The starting design was a 66-residue minibinder of three helices, and it had no well-defined placement on its target, a head-tail adaptor protein from Paracoccaceae.

Target sequence: MSSLFDGVAGLLSDVFGGPVIYRPKGGDERAIQSVFRKAPLEAIDSDGHPVLIVAPTWRVRRDLAPEVARGDRIVPGDGVIYEIQNTHVSGSPASDAFILCELFEVDP

Starting design: SLHNYMQGQLTKMILDAKPAKDGKVSKKKVINFLKDVRKDIAKYMSKQDIRELDFLIAFLTDEINN

Folding the sequences together gives this model.
């Protein structure tokens, strides 16, 4: 089924993204033009107080990485390795719709 | 068709938002266009298209704030 937004995620990846190394647990790594960002996020610490933490995210076209899952890793080139904690999708029928991956830092 | 018109407008605006110089103002223009589309023609869109539109608006909003 064609979507009004077919190709839009690809265009956004090309314009705002860059090459990110994707390391699936069961396969060979590959570079994927995609969007890695670190954004501050307000969270609640163990004492109930709000704190700012860095929330790394990765957006990737589903047609370039349909297998993304918790436990897979990415290397965006900032000297840190990240692991996928959760994935989110919009439900869009667009062939290139983004998968949003919530990440956490993995110590080398 | 509505599909072709929207694709053409989005492509033009996204390419104009390319961060070769100052992309923040151009990202805001894309956000405002998408919000206008949502307000004005959402009743002609499928639920799945509306979800994607909101997903894209959220993405660009994060780009402005980062």

No affinity was measured: the structures and binding outcomes described here are all predictions. A script chose the changes in each trial and applied them to the working design, the best sequence up to that point, which also served as the comparison. Changed residues always belong to the binder.

## Trial 1: Positions 10, 11, 52 and 55

Leu10→Arg and Thr11→Lys in helix 1, together with Glu52→Arg and Phe55→Asn in helix 3, were predicted to make binding worse. The variant still had no settled placement. Losing two hydrophobic side chains while gaining positive charge may have been unfavorable, but no single change could be blamed.

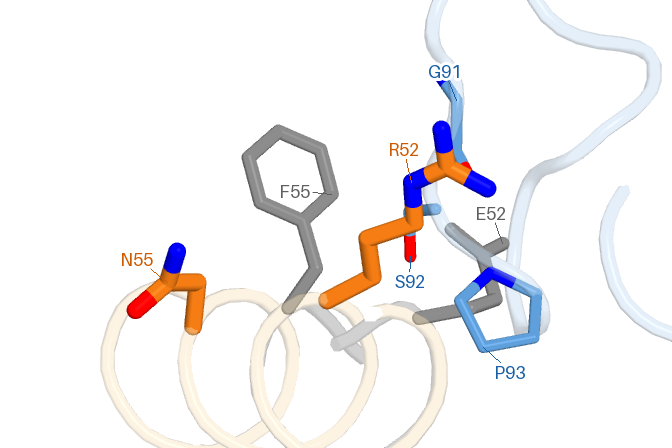
Glu52→Arg and Phe55→Asn near target Gly91, Ser92 and Pro93, with the old binder laid onto the new pose, old side chains in gray, new ones in orange and target residues in blue. Only one of the repeated predictions is pictured each time, with dashes for its possible hydrogen bonds; the text follows the consensus of the predictions, so the two can differ.

## Trial 2: Position 59

With Phe59→Tyr in helix 3, computed binding went down. Tyrosine adds a hydroxyl that is costly to bury without a well-placed partner, although neither design docked clearly enough to confirm that explanation.

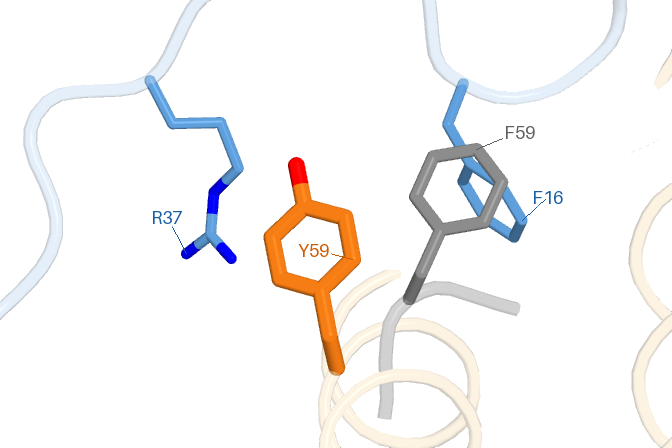
Phe59→Tyr near target Phe16 and Arg37, with the old binder laid onto the new pose.

## Trial 3: Position 63

Glu63→Lys, near the end of helix 3, underperformed in silico. Reversing the charge could have turned an attraction into a repulsion, but there were no reliable contacts to inspect.

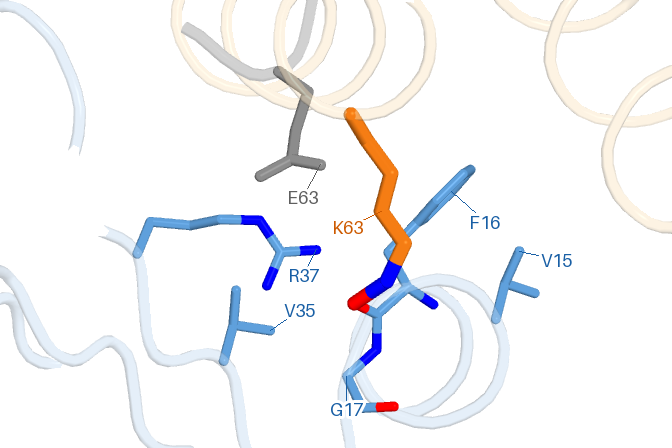
Glu63→Lys with target Val15, Phe16, Val35 and Arg37.

## Trial 4: Positions 2, 15, 55 and 62

This trial combined Leu2→Lys and Leu15→Ser in helix 1 with Phe55→Leu and Asp62→Asn in helix 3. The variant was predicted to bind worse. Helix 1 gave up two nonpolar side chains, but the placement remained uncertain and so did the cause.

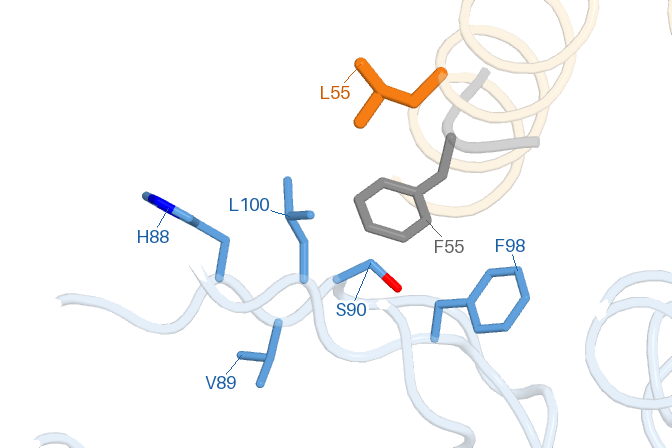
Phe55→Leu with target His88, Val89, Ser90, Phe98 and Leu100.

## Trial 5: Position 51

Arg51→Glu in helix 3 left computed binding about the same. The variant did take up a defined position, with Glu51 accepting a hydrogen bond from the backbone of target Gly91. An exposed hydrogen bond competes with water, which may explain why it brought no clear gain. The change was not kept.

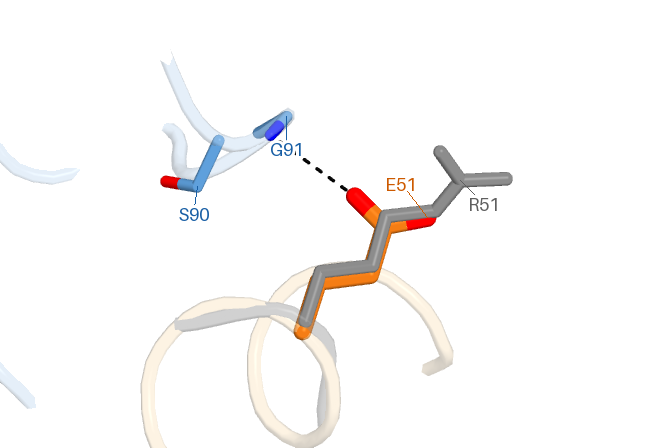
Arg51→Glu beside target Ser90 and Gly91.

## Trial 6: Positions 17, 27, 53 and 62

Ala17→Gly in helix 1, Lys27→Asn in helix 2, and Leu53→Val and Asp62→Ala in helix 3 together made no appreciable difference in silico. In the docked variant, Asn27 lay against target Phe16 and Val53 against target Phe5. Ala62 grazed target Leu41, and Gly17 had no consistent partner. The starting sequence remained the working design.

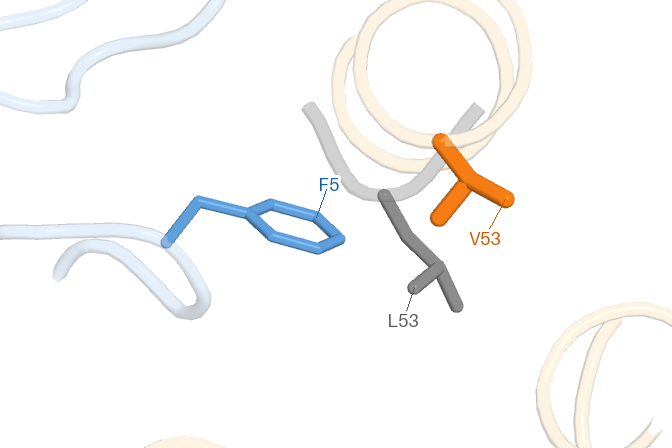
Leu53→Val beside target Phe5.

## Trial 7: Position 14

Ile14→Phe in helix 1 was predicted to destabilize the complex. A rigid ring may have fitted less easily than the smaller aliphatic side chain, though neither design was placed firmly enough to tell.

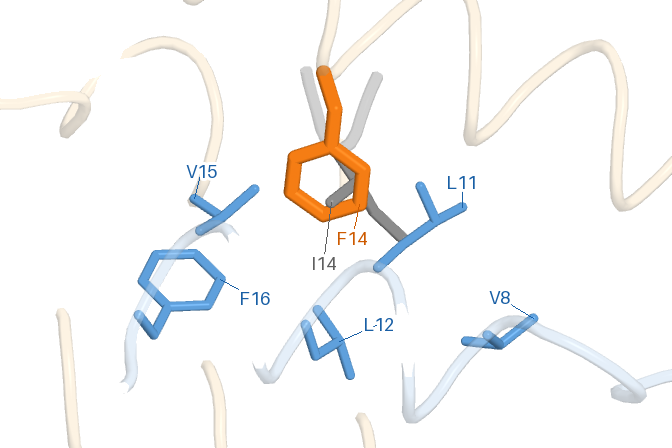
Ile14→Phe with target Val8, Leu11, Leu12, Val15 and Phe16.

## Trial 8: Position 34

With Leu34→Phe in helix 2, computed binding went up, and the variant became the working design. The previously unplaced binder now had a defined position, yet Phe34 only brushed target Val8. So slight a contact hardly explained the gain. The larger ring may instead have steadied the binder's own helices, helping them present a surface to the target.

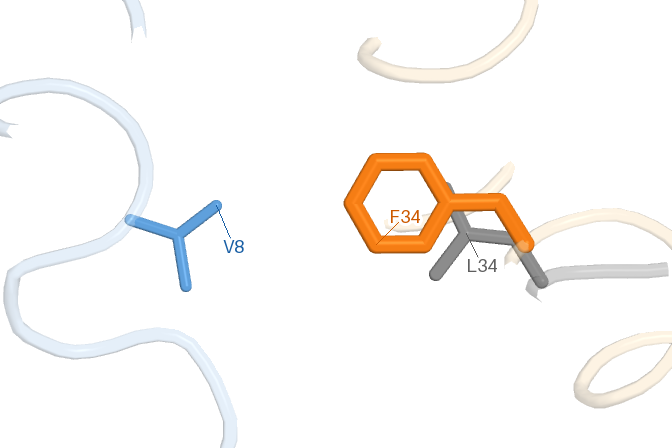
Leu34→Phe near target Val8.

## Trial 9: Position 19

The Pro19→Leu variant, altered near the end of helix 1, was predicted to bind worse. Pro19 had made no lasting contact with the target, yet the binder lost its clear placement without it. Proline restricts the backbone, so its contribution was plausibly to the binder's shape.

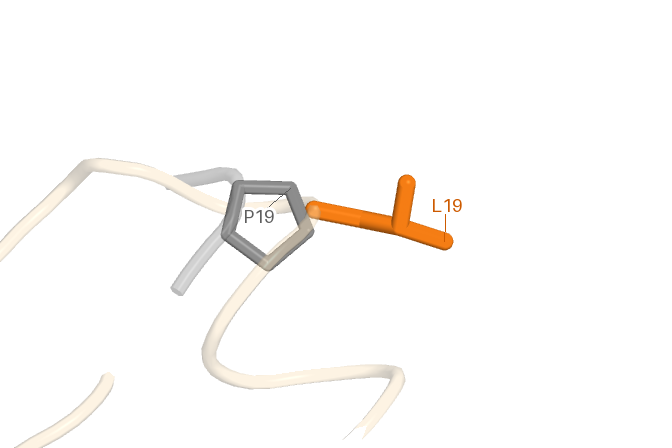
Pro19→Leu, with the variant laid onto the earlier design's pose and no target residue close enough to draw.

## Trial 10: Position 52

Glu52→Asp in helix 3 sent computed binding sharply down. Glu52 had rested against target Phe5 and Ser92 and hydrogen-bonded to target Ser90, whereas the variant had no dependable placement. Aspartate keeps the charge but is one methylene shorter and less favorable in a helix. Charge alone therefore seemed insufficient, and reach or helix stability probably mattered.

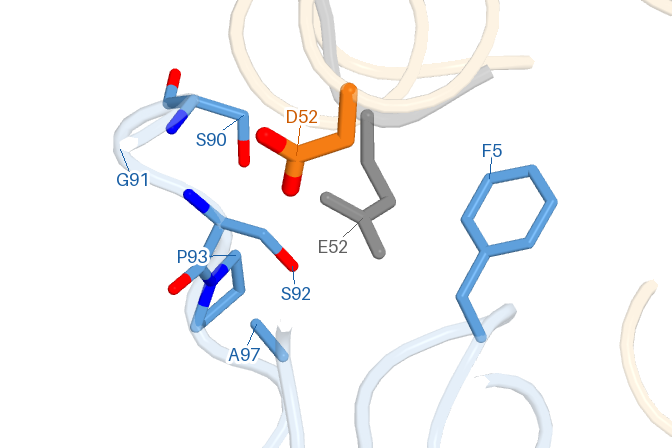
Glu52→Asp near target Phe5, Ser90 and Ser92, with the variant laid onto the earlier design's pose.

## Trial 11: Positions 52, 62, 63 and 66

Glu52→Met, Asp62→Leu and Glu63→Ala in helix 3, plus Asn66→Arg at the C-terminus, were predicted to destabilize the complex greatly. The binder no longer docked in a defined way. Besides losing the Glu52 carboxylate, it gave up Glu63, which had leaned on target Phe16 and formed a salt bridge with target Arg37. Asp62 and Asn66 had only skimmed the target, so the two glutamates were the likelier causes, although their effects were not separated.

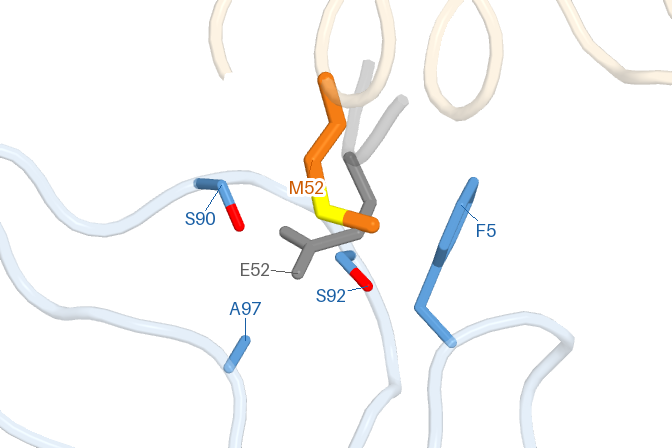
Glu52→Met with target Phe5, Ser90, Ser92 and Ala97.

## Trial 12: Positions 3, 48, 52 and 59

A variant carrying His3→Trp in helix 1 and Gln48→Asn, Glu52→Thr and Phe59→Trp in helix 3 underperformed in silico. All four original residues had touched the target, and the new placement was uncertain. His3 had contacted target Leu4 and hydrogen-bonded to the backbone of target Ser3, while Gln48 had met target Pro93. Phe59 had nestled among target Leu12, Phe16, Val35 and Arg59. Tryptophan may have been too bulky there, but shortening residue 52 could equally have been responsible.

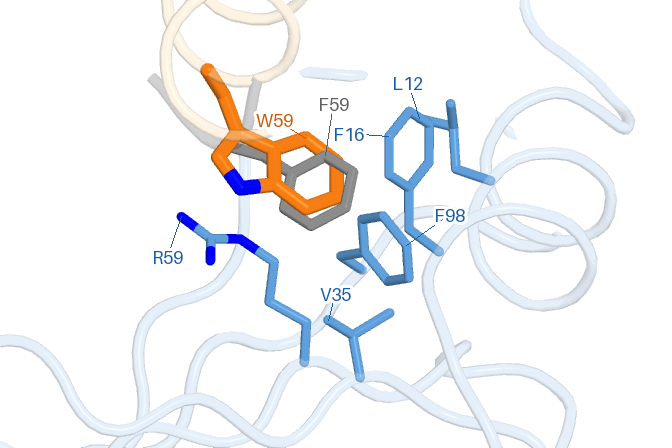
Phe59→Trp among target Leu12, Phe16, Val35, Arg59 and Phe98.

## Trial 13: Position 11

Thr11→Lys in helix 1 was predicted to stabilize the complex and was carried forward alongside Phe34. Threonine had scarcely reached target Leu11. Lysine lay along target Gly7 and Leu11 and hydrogen-bonded to the backbone of target Asp6. Its long hydrocarbon stem and polar tip apparently outweighed the loss of contacts from binder Met6 and Met45 to target Leu4. The same change had been part of the unfavorable group in trial 1, showing that a group's outcome need not apply to each member.

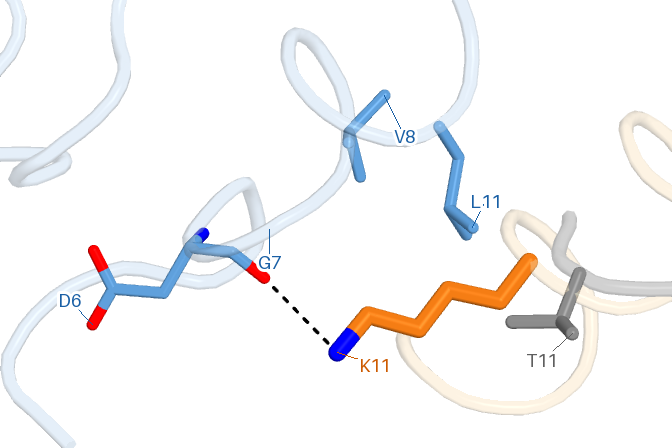
Thr11→Lys with target Asp6, Gly7, Val8 and Leu11.

## Trial 14: Positions 4, 16, 61 and 66

Asn4→Lys and Asp16→Gln in helix 1 came with Thr61→Ile in helix 3 and the terminal Asn66→Gln. The variant was predicted to bind far better, and all four entered the working design.

Their own contacts did not explain the gain. Positions 4, 16 and 61 had no persistent target partner before or after, and position 66 went from grazing target Arg37, Lys38 and Ala39 to grazing Arg37 alone. The binder as a whole shifted, however. Its Met6 regained target Leu4, and its Lys21 settled against target Phe16, albeit near the like charge of target Arg37. Binder Lys27 left Phe16, and Lys11 lost its links to target Asp6 and Gly7. An indirect effect through fold or overall charge was plausible, but could not be assigned to any one change.

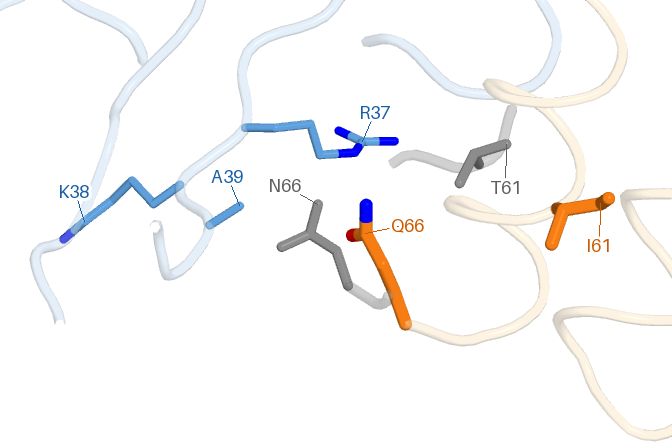
Asn66→Gln and Thr61→Ile with target Arg37, Lys38 and Ala39.

## Trial 15: Position 18

After Lys18→Met in helix 1, computed binding went down steeply. Both side chains lay against target Val15, so the local contact offered no explanation. The binder moved, gaining backbone hydrogen bonds to target Ser3 and Asp6 while its Leu10 left target Leu4 and its Lys21 left target Phe16. The charge of Lys18 may have helped maintain the earlier orientation.

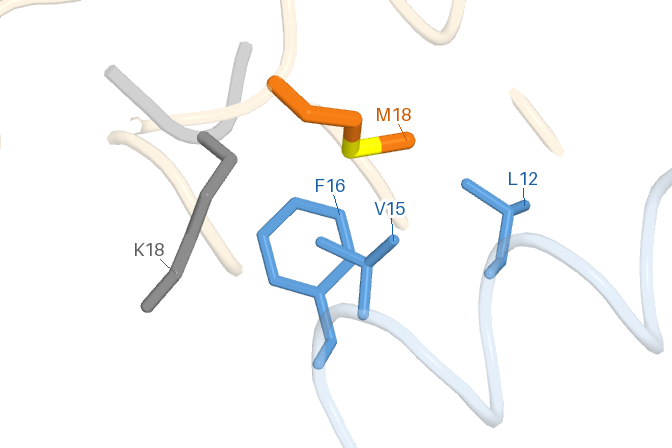
Lys18→Met with target Leu12, Val15 and Phe16.

## Trial 16: Position 48

Gln48→Glu, early in helix 3, was predicted to destabilize the complex severely. Glutamine had lightly touched target Gly91 and Ser92, whereas glutamate sat against target Pro93 in a shifted complex. Some contacts formed elsewhere, but binder Leu56 parted from target Val8 and Lys21 from target Phe16. Because the two side chains are nearly the same size, the added negative charge beside this target loop was the probable trigger.

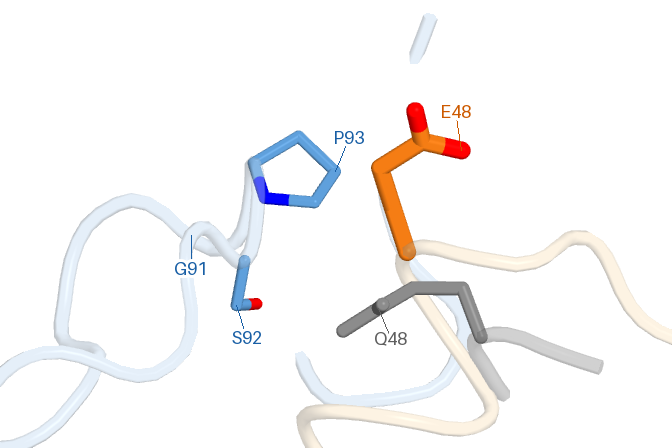
Gln48→Glu beside target Gly91, Ser92 and Pro93.

## Trial 17: Position 7

Gln7→Tyr in helix 1 underperformed in silico by a wide margin. Glutamine had rested on target Leu4, while the tyrosine ring reached target Gly7, Val8 and Leu11. The binder shifted and gained contacts near its N-terminus, but its Leu10 lost target Leu4 and Phe5, and its Ile14 lost target Leu12. The ring seemed to win its own contacts at the expense of its neighbors' hydrophobic packing.

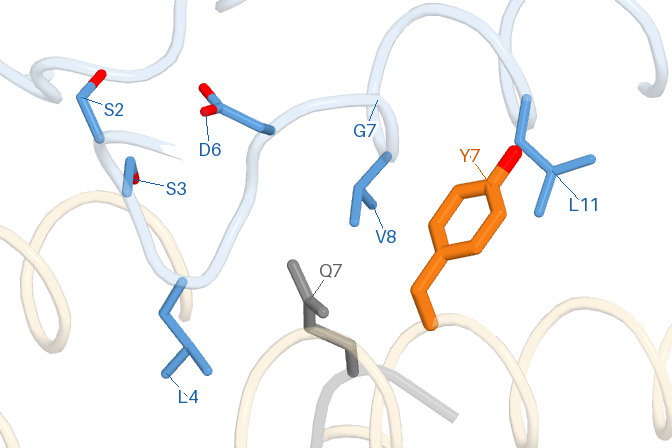
Gln7→Tyr with target Leu4, Gly7, Val8 and Leu11.

## Trial 18: Positions 49, 52, 59 and 63

With Asp49→Val, Glu52→Arg, Phe59→Tyr and Glu63→Asp, all in helix 3, the design was predicted to bind far worse. In the shifted complex, contact with target Phe5 dwindled at position 49 and vanished at position 52. Tyr59 lay against target Arg37 and Arg59, hydrogen-bonding to the latter, and had left the nonpolar Leu12, Phe16 and Val35. Asp63 still touched target Phe16 but lacked the salt bridge to Arg37, perhaps for want of length. Any of these losses could have contributed.

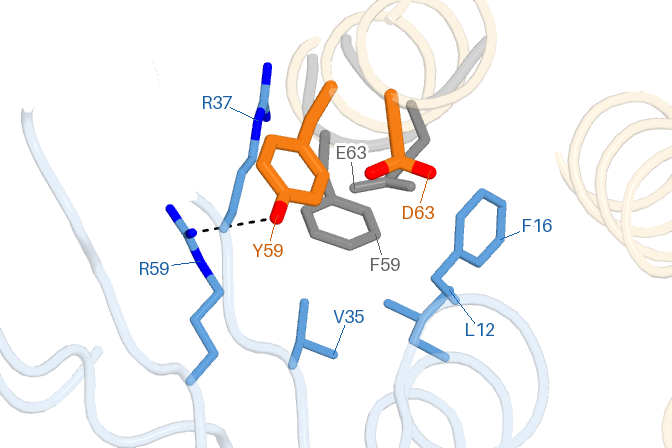
Phe59→Tyr and Glu63→Asp with target Leu12, Phe16, Val35, Arg37 and Arg59.

## The resulting design

The best design was that of trial 14, which was predicted to bind far better than the start. It carried Asn4→Lys, Thr11→Lys, Asp16→Gln, Leu34→Phe, Thr61→Ile and Asn66→Gln.

Final sequence: SLHKYMQGQLKKMILQAKPAKDGKVSKKKVINFFKDVRKDIAKYMSKQDIRELDFLIAFLIDEINQ

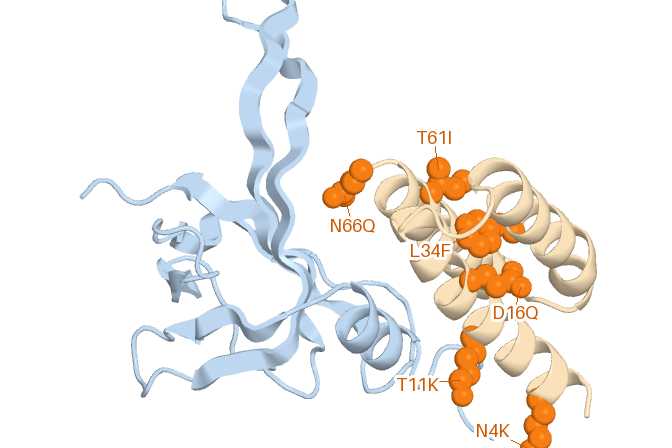
The whole final complex, with the target in pale blue, the binder in pale orange and side chains that differ from the start as orange spheres.

The predictions favored a binder whose first and third helices covered the target's hydrophobic N-terminal stretch: Leu4 and Phe5 in a loop, then Val8, Leu11, Leu12, Val15 and Phe16 along a helix. Binder Met6, Leu10, Ile14, Leu15, Leu56, Phe59 and Leu60, with Met45 from a loop, supplied the matching nonpolar surface, although most were never varied alone. At position 59, plain phenylalanine was preferred to tyrosine, and tryptophan appeared only in an unfavorable group.

Around that surface, the predictions favored long polar side chains that could pack with their stems. These were lysine at binder positions 11 and 18, glutamine at 7, glutamate at 52 beside target Phe5 and Ser92, and glutamate at 63 within salt-bridge reach of target Arg37. Neutral glutamine at 48, phenylalanine at 34 and proline at 19 were also preferred, despite little or no direct contact.

The changes to avoid, by these predictions, were shortening Glu52, reversing the charge of Glu63, replacing Lys18 with a nonpolar residue, making position 48 acidic, and placing aromatic rings at 7 or 14. New contacts did not by themselves signal better computed binding, and the variants that gained some while giving up the final design's hydrophobic packing all fared much worse in silico.